# Replacements in a minibinder directed at a STAS/SEC14 domain-containing protein

The target was a STAS/SEC14 domain-containing protein from Noviherbaspirillum autotrophicum.

Target sequence: MLNHCSDTSGKLTDEIQLVNHPSFDLSFVEHGNYVRIQWKGRQTLSTIQEGCKHLHKLLLEYEADKVLNDGRYVVGSWATSVPWIVYRFLPLARRAGMRMAAHVLAHERHSKLSAHAVRLVTDFCEWNIELFQTIDTAEAWLTRQSCGKSS

Starting binder sequence: GPLSPEEAREEFKEGIRELIRVLRNSIRALENEPFGNLTPEEKREIIRKQRKAIRKYEEILKQ

Here is the predicted structure of the unmutated complex.
Amino acid sequence: MLNHCSDTSGKLTDEIQLVNHPSFDLSFVEHGNYVRIQWKGRQTLSTIQEGCKHLHKLLLEYEADKVLNDGRYVVGSWATSVPWIVYRFLPLARRAGMRMAAHVLAHERHSKLSAHAVRLVTDFCEWNIELFQTIDTAEAWLTRQSCGKSS
Amino acid sequence: GPLSPEEAREEFKEGIRELIRVLRNSIRALENEPFGNLTPEEKREIIRKQRKAIRKYEEILKQ
Repeated sequence: MLNHCSDTSGKLTDEIQLVNHPSFDLSFVEHGNYVRIQWKGRQTLSTIQEGCKHLHKLLLEYEADKVLNDGRYVVGSWATSVPWIVYRFLPLARRAGMRMAAHVLAHERHSKLSAHAVRLVTDFCEWNIELFQTIDTAEAWLTRQSCGKSS
Repeated sequence: GPLSPEEAREEFKEGIRELIRVLRNSIRALENEPFGNLTPEEKREIIRKQRKAIRKYEEILKQ
């Protein structure tokens, strides 16, 4: 029997896989109108910058205003990249139309701490970034009209 | 195995050191680079608050 969700078109219509890279994957999620980036393994400033470059292009291409930043499988600290993310990348993402970002925390402690460091630094700036333990809660937050202020 | 109390305390302190490192890196970037979305006044206020936070974390490390 070949009837095991072999309909790959459903996968293509719901979530469009756009970038596959050793350190990250990016896709566009049609039903929620958001870009998803899933980070994989240890990250450096270089891999973070590369993933963010693709994310910026997709925000512009799809006119998306929401990001799901899936950090569940990141290992090690990326804290040294935080100033670049906050002071260089986030302004570019805002100009591209990003209004809210959900970050899903890593299982690994040092990577989880790096995400809390981002939140700490962004408390001094006007960014709508929230941290979540699970993908399901992050997606629920992104897809509710809780971002209705930006309409 | 599970961390001993001494290992757990050292892990907590290393986490605080990482937060201090992030704040110091942020202050260095704000002092040395132009950011078009921030006025000089906004930068000074952010730096002041981040220096205050570093002092609080340094106090925690002494305990």

None of these binders was made or assayed; all structures and binding effects were computed.

## N37H

Binder loop residue Asn37 was replaced with histidine in the starting design, which had no reliable pose from which to assign contacts. The mutant was predicted to bind better and became the incumbent. His37 lay against target Tyr87 and Pro91, where its flat ring may have offered more packing surface than the amide.

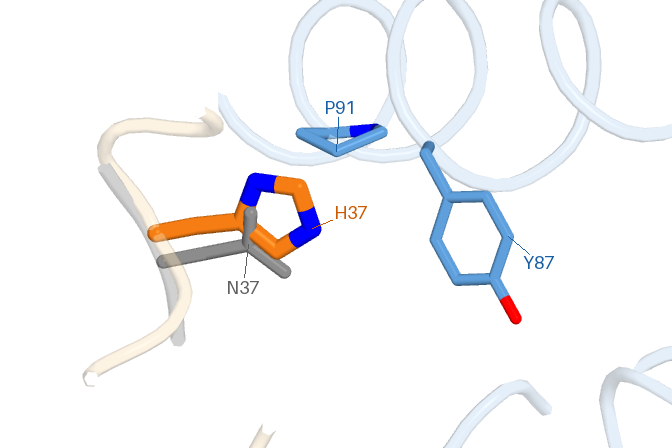
N37H beside target Tyr87 and Pro91, with the old side chain in gray, the new one in orange and target residues in blue. Here and below, any dashes link polar atoms that lie close in one sampled model; a bond that most other predictions lack is treated as absent in the text.

## L30Y, P34Y and H37I

Binder Leu30, in the first helix, had touched target Tyr87; the backbone of loop residue Pro34 had hydrogen-bonded to target Arg88; and His37 had met Tyr87 and Pro91. Predicted affinity after these replacements stood far below the incumbent's. The mutant could not be placed reliably. Crowding near Tyr87 or a reshaped loop might have been responsible, but the effects were inseparable.

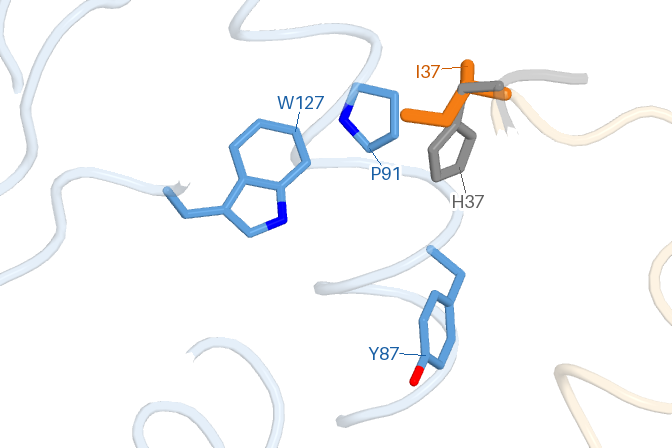
H37I, laid onto the earlier design's pose, with target Tyr87, Pro91 and Trp127.

## S26R, H37Y and Q50E

Binder Ser26 and Gln50, on the first and second helices, had both hydrogen-bonded to target Tyr87. Gln50 had also touched target Phe124, while His37 lay against Tyr87 and Pro91. With these replacements, computed binding came out much weaker than the incumbent's. No dependable pose emerged, possibly because bulk and charge disrupted the hydrogen bonds around the tyrosine.

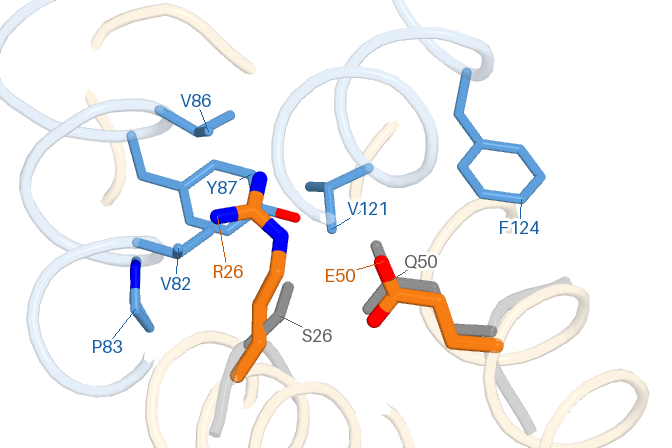
S26R and Q50E, laid onto the earlier design's pose, near target Pro83, Tyr87 and Phe124.

## A29F

Binder Ala29, in the first helix, had contacted target Pro83. Phenylalanine here was predicted to leave the binder holding about as tightly as before, and the incumbent was retained. The ring reached target Pro83, Trp84, Tyr87 and Arg88. Why this broader contact brought no advantage was unclear.

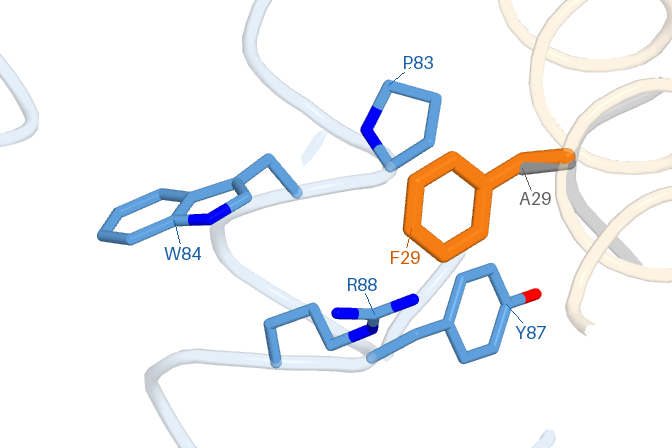
A29F with target Pro83, Trp84, Tyr87 and Arg88.

## P34D

Binder Pro34 had formed a backbone hydrogen bond from the loop to target Arg88. The aspartate mutant was classed as affinity-preserving in the predictions and was not adopted. Asp34 only grazed Arg88 and formed no salt bridge, despite its complementary charge. The backbone bond thus seemed dispensable here.

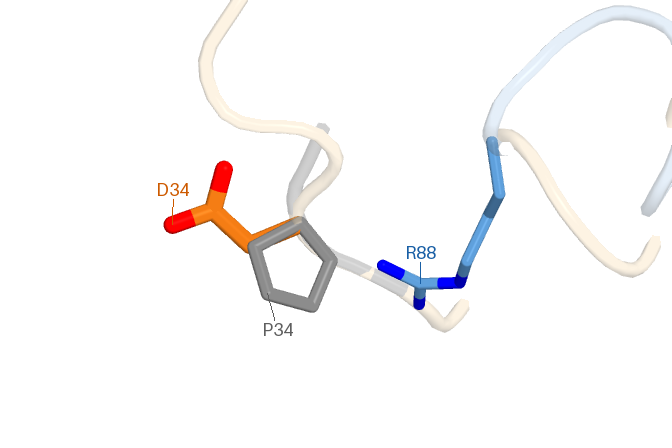
P34D with target Arg88.

## L19F, N25D and A29F

In the binder's first helix, Leu19 had touched target Ala117, while Asn25 and Ala29 had touched target Pro83. With all three replaced, the binder was expected to bind far better, and this mutant became the incumbent.

Phe19 spread across target Leu113, His116, Ala117 and Leu120, and binder Glu18 gained contact with Leu113. Asp25 scarcely reached Pro83, while Phe29 again covered Pro83, Trp84, Tyr87 and Arg88. Since A29F alone had been neutral, aromatic packing at position 19 was an attractive explanation, although N25D or a joint effect could not be excluded.

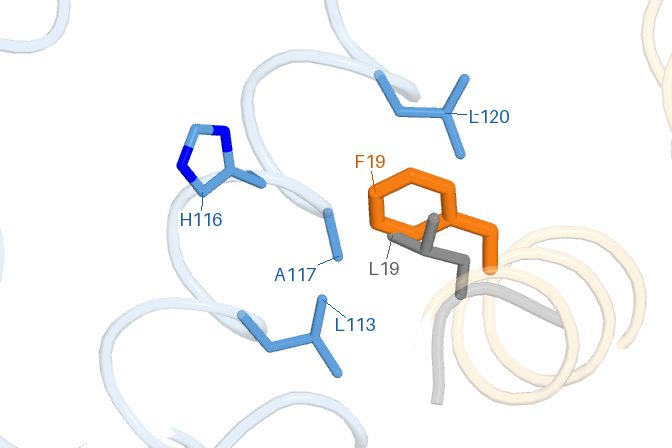
L19F with target Leu113, His116, Ala117 and Leu120.

## F19V and L38Y

Binder Phe19 had covered target Leu113, His116, Ala117 and Leu120, whereas loop residue Leu38 had only brushed target Tyr87. The mutant's modelled affinity fell far short of the incumbent's.

Val19 kept only Leu120. Tyr38 settled against Tyr87, but binder Phe35 and His37 lost touch with it, and binder Val22 picked up target Ala79. Both reduced coverage at position 19 and displacement of the loop could have contributed.

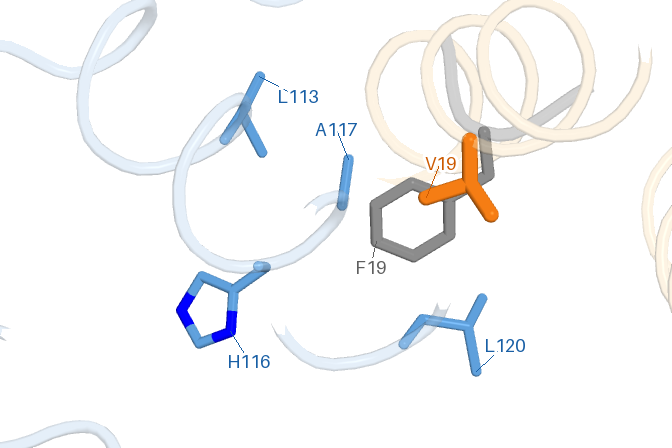
F19V with target Leu113, His116, Ala117 and Leu120.

## E11Y, F19V and F29I

In the first helix, binder Glu11 had lain against target Arg109 and formed a salt bridge with it. Phe19 had covered the patch from target Leu113 to Leu120, and Phe29 the patch from Pro83 to Arg88. Predicted binding came out much weaker than for the incumbent, with no credible pose. Removing a charge pair and both rings together probably left too little to anchor the helix.

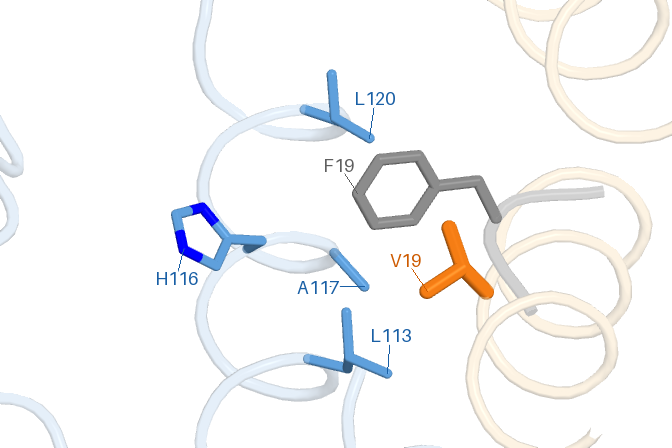
F19V with target Leu113, His116, Ala117 and Leu120.

## V22M and L23E

Midway along the first helix, binder Val22 had touched target Val82 and Ala117, and binder Leu23 had touched target Leu120. These replacements were predicted to loosen the binder's hold greatly, and the incumbent remained. The complex could not be modelled with confidence. Methionine may have been too long, or glutamate too costly to bury on this nonpolar surface.

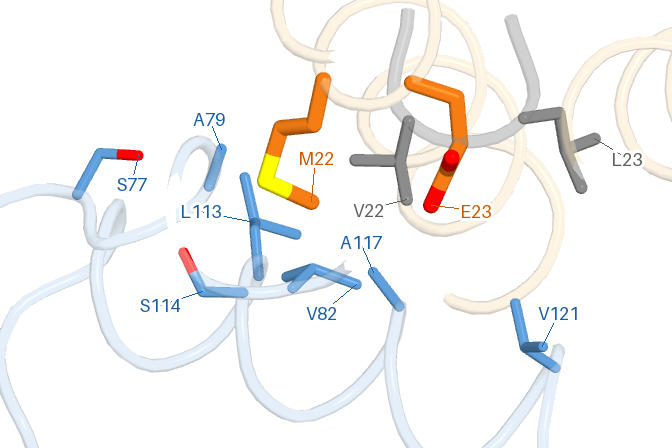
V22M and L23E among target residues including Ala79, Val82, Ala117 and Val121.

## F19E

Binder Phe19, which had rested on target Leu113, His116, Ala117 and Leu120, was changed to glutamate. The mutant was classed as lowering predicted affinity and was set aside.

Glu19 retained only Leu120. Binder Glu18 lost its hydrogen bond to target Ser77 and its contact with Leu113, while binder Val22 exchanged target Val82 for Leu120. This single replacement suggested that the ring both covered a largely hydrophobic patch and kept its neighbors seated.

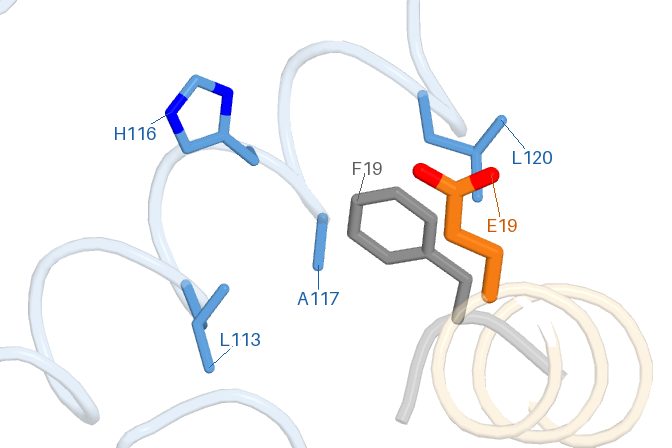
F19E with target Leu113, His116, Ala117 and Leu120.

## E11Q, L23A and F29L

Binder Glu11 had paired with target Arg109, Leu23 had touched target Leu120, and Phe29 had spanned target Pro83, Trp84, Tyr87 and Arg88. The triple mutant was expected to bind far worse than the incumbent. Its placement was uncertain. Smaller side chains at positions 23 and 29 may have left gaps, though no individual replacement could be blamed.

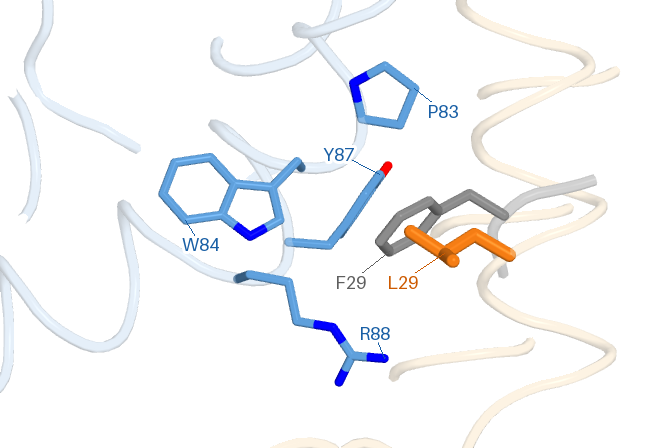
F29L with target Pro83, Trp84, Tyr87 and Arg88.

## L30K

Binder Leu30, late in the first helix, had rested against target Tyr87. With lysine there, computed affinity stood far below the incumbent's, and no reliable pose was found. This replacement alone sufficed, suggesting that the tyrosine needed a compact, nonpolar neighbor at this position.

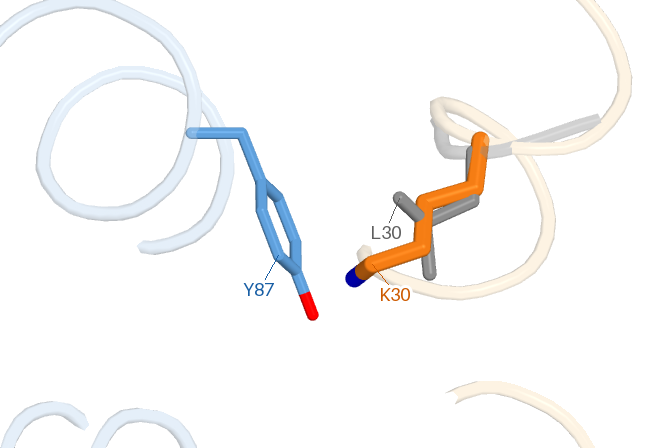
L30K, laid onto the earlier design's pose, with target Tyr87.

## Q50S

From the second helix, binder Gln50 had hydrogen-bonded to target Tyr87 and contacted target Phe124. With serine, predicted binding came out much weaker than the incumbent's, and the pose became unreliable. Although serine can form hydrogen bonds, it was probably too short to reproduce either interaction.

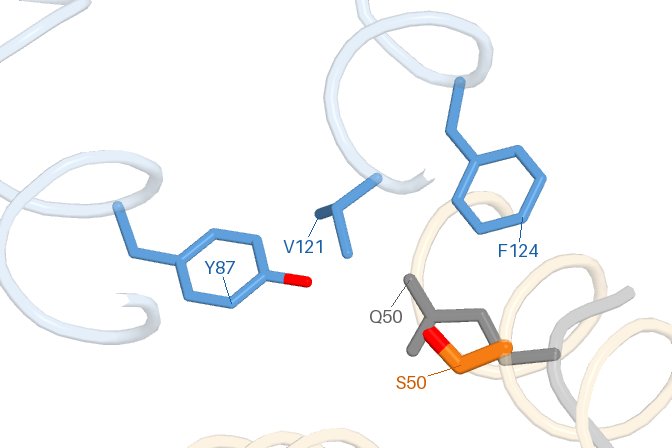
Q50S with target Tyr87, Val121 and Phe124.

## S26M and Q50V

Binder Ser26 and Gln50 had each hydrogen-bonded to target Tyr87, with Gln50 also meeting Phe124. The replacements were predicted to make the binder stick far less tightly than the incumbent. No convincing pose remained. Neither new side chain could supply comparable hydrogen bonding, which may have left the tyrosine's hydroxyl without a partner.

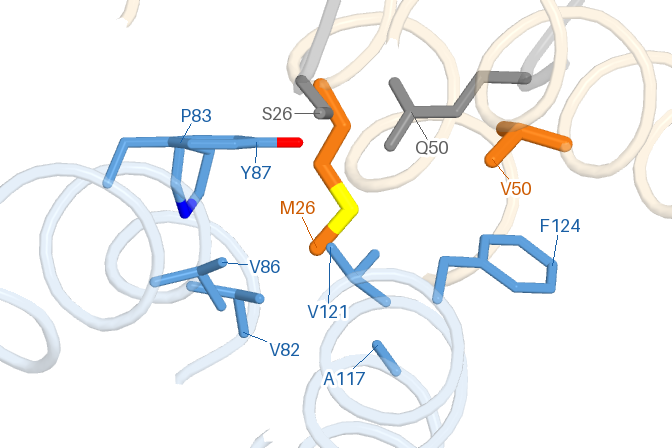
S26M and Q50V among target residues including Val82, Tyr87, Val121 and Phe124.

## G15D

Binder Gly15, in the first helix, had made only marginal contact with target Leu113. The aspartate mutant was classed as enhancing predicted affinity and became the incumbent. Asp15 lay against Leu113 and formed a salt bridge with target Arg109. The gain probably arose from placing a carboxylate within reach of the arginine; removing a flexible glycine may also have steadied the helix.

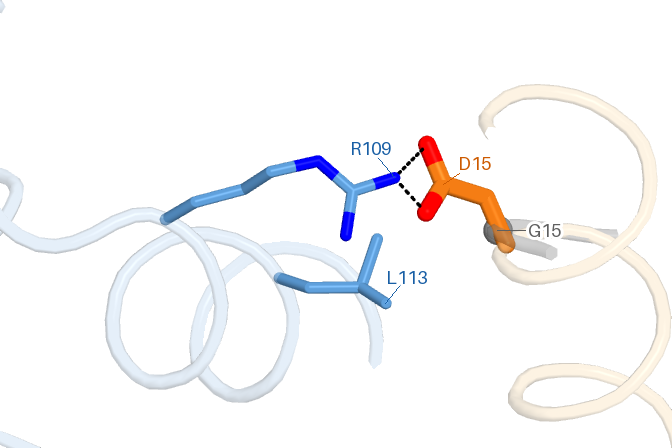
G15D with target Arg109 and Leu113.

## L3K and F35L

Binder Leu3, near the amino terminus, had made no persistent target contact, while Phe35, in the loop between the helices, had touched target Tyr87. This mutant was expected to bind better and took over as the incumbent.

Lys3 likewise stayed clear of the target. Leu35 contacted both Tyr87 and Arg88, and binder Pro34 regained its backbone hydrogen bond to Arg88. The smaller side chain may have let the loop settle closer, although an indirect effect of L3K remained possible.

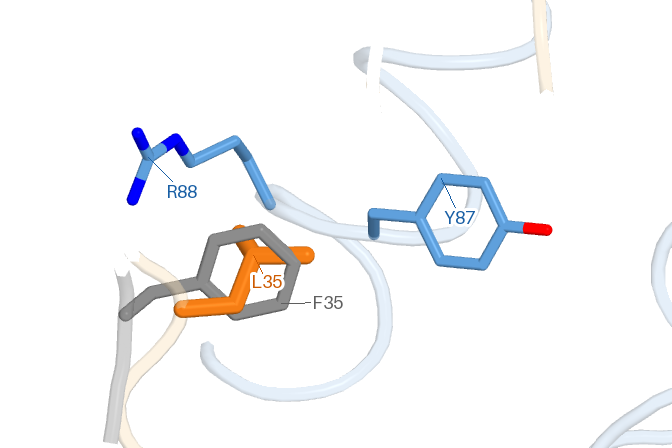
F35L with target Tyr87 and Arg88.

## E14K, F19V and L23F

Along the first helix, binder Glu14 had formed a salt bridge with target Arg109, Phe19 had covered the Leu113 to Leu120 patch, and Leu23 had touched target Leu120 and Phe124. Modelled affinity after these replacements stood below the incumbent's.

Lys14, now matching the arginine's charge, made no lasting contact, and Val19 again reached only Leu120. Phe23 added target Val121 to the leucine's contacts, but any benefit was apparently outweighed by the losses.

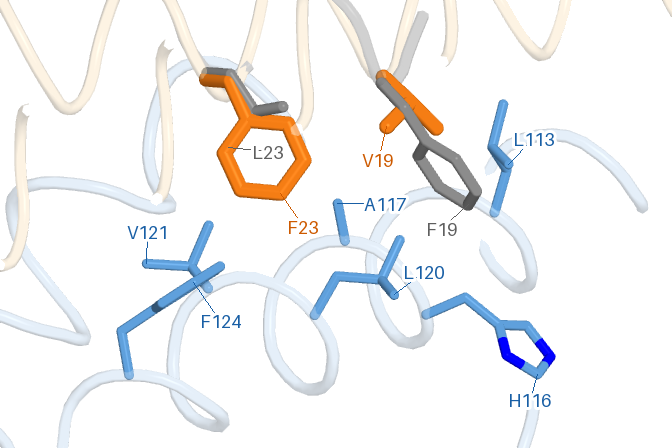
F19V and L23F with target Leu113, His116, Ala117, Leu120, Val121 and Phe124.

## E11Q

Binder Glu11 had engaged target Arg109 through packing, a salt bridge and a hydrogen bond involving the backbone. With glutamine, predicted binding came out about equal to that of the incumbent, which was kept. Gln11 retained only the packing. Binder Glu14 and Asp15 may have provided enough negative charge to make that of Glu11 redundant.

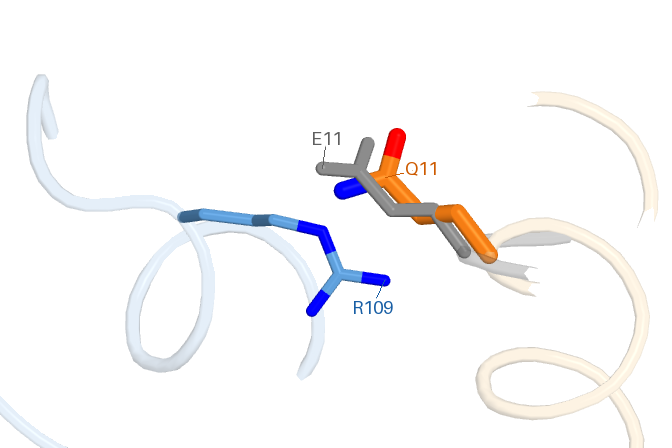
E11Q with target Arg109.

## The final design and the target's preferences

The best design overall carried L3K, G15D, L19F, N25D, A29F, F35L and N37H. It had a confidently modelled interface and was predicted to bind far better than the starting design.

Final binder sequence: GPKSPEEAREEFKEDIREFIRVLRDSIRFLENEPLGHLTPEEKREIIRKQRKAIRKYEEILKQ

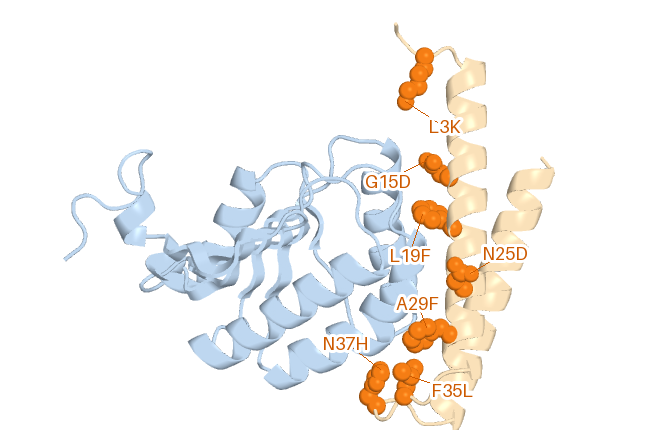
The final complex, with the target in pale blue, the binder in pale orange and side chains differing from the start as orange spheres.

Around target Tyr87, the predictions favored hydrogen bonding enclosed by nonpolar packing. Binder Gln50 supplied a long, neutral polar side chain and Leu30 a compact hydrophobic one, both supported by single replacements. Ser26 provided another hydrogen bond, though it was never varied alone. Binder Phe29, Leu35 and His37 completed the surroundings, and Glu33 paired with target Arg88.

Along the target surface from Leu113 to Phe124, the predictions favored a large aromatic residue at binder position 19, with hydrophobic Val22 and Leu23 beside it. Near target Arg109 they favored acidic residues, particularly binder Asp15, accompanied by Glu14; the charge at position 11 appeared optional in that setting.

The predictions disfavored shortening binder Gln50, placing lysine at position 30 or placing glutamate at position 19. Every combination that shrank position 19 to valine, or altered position 23 or 26, also fared worse, although those individual effects were not resolved.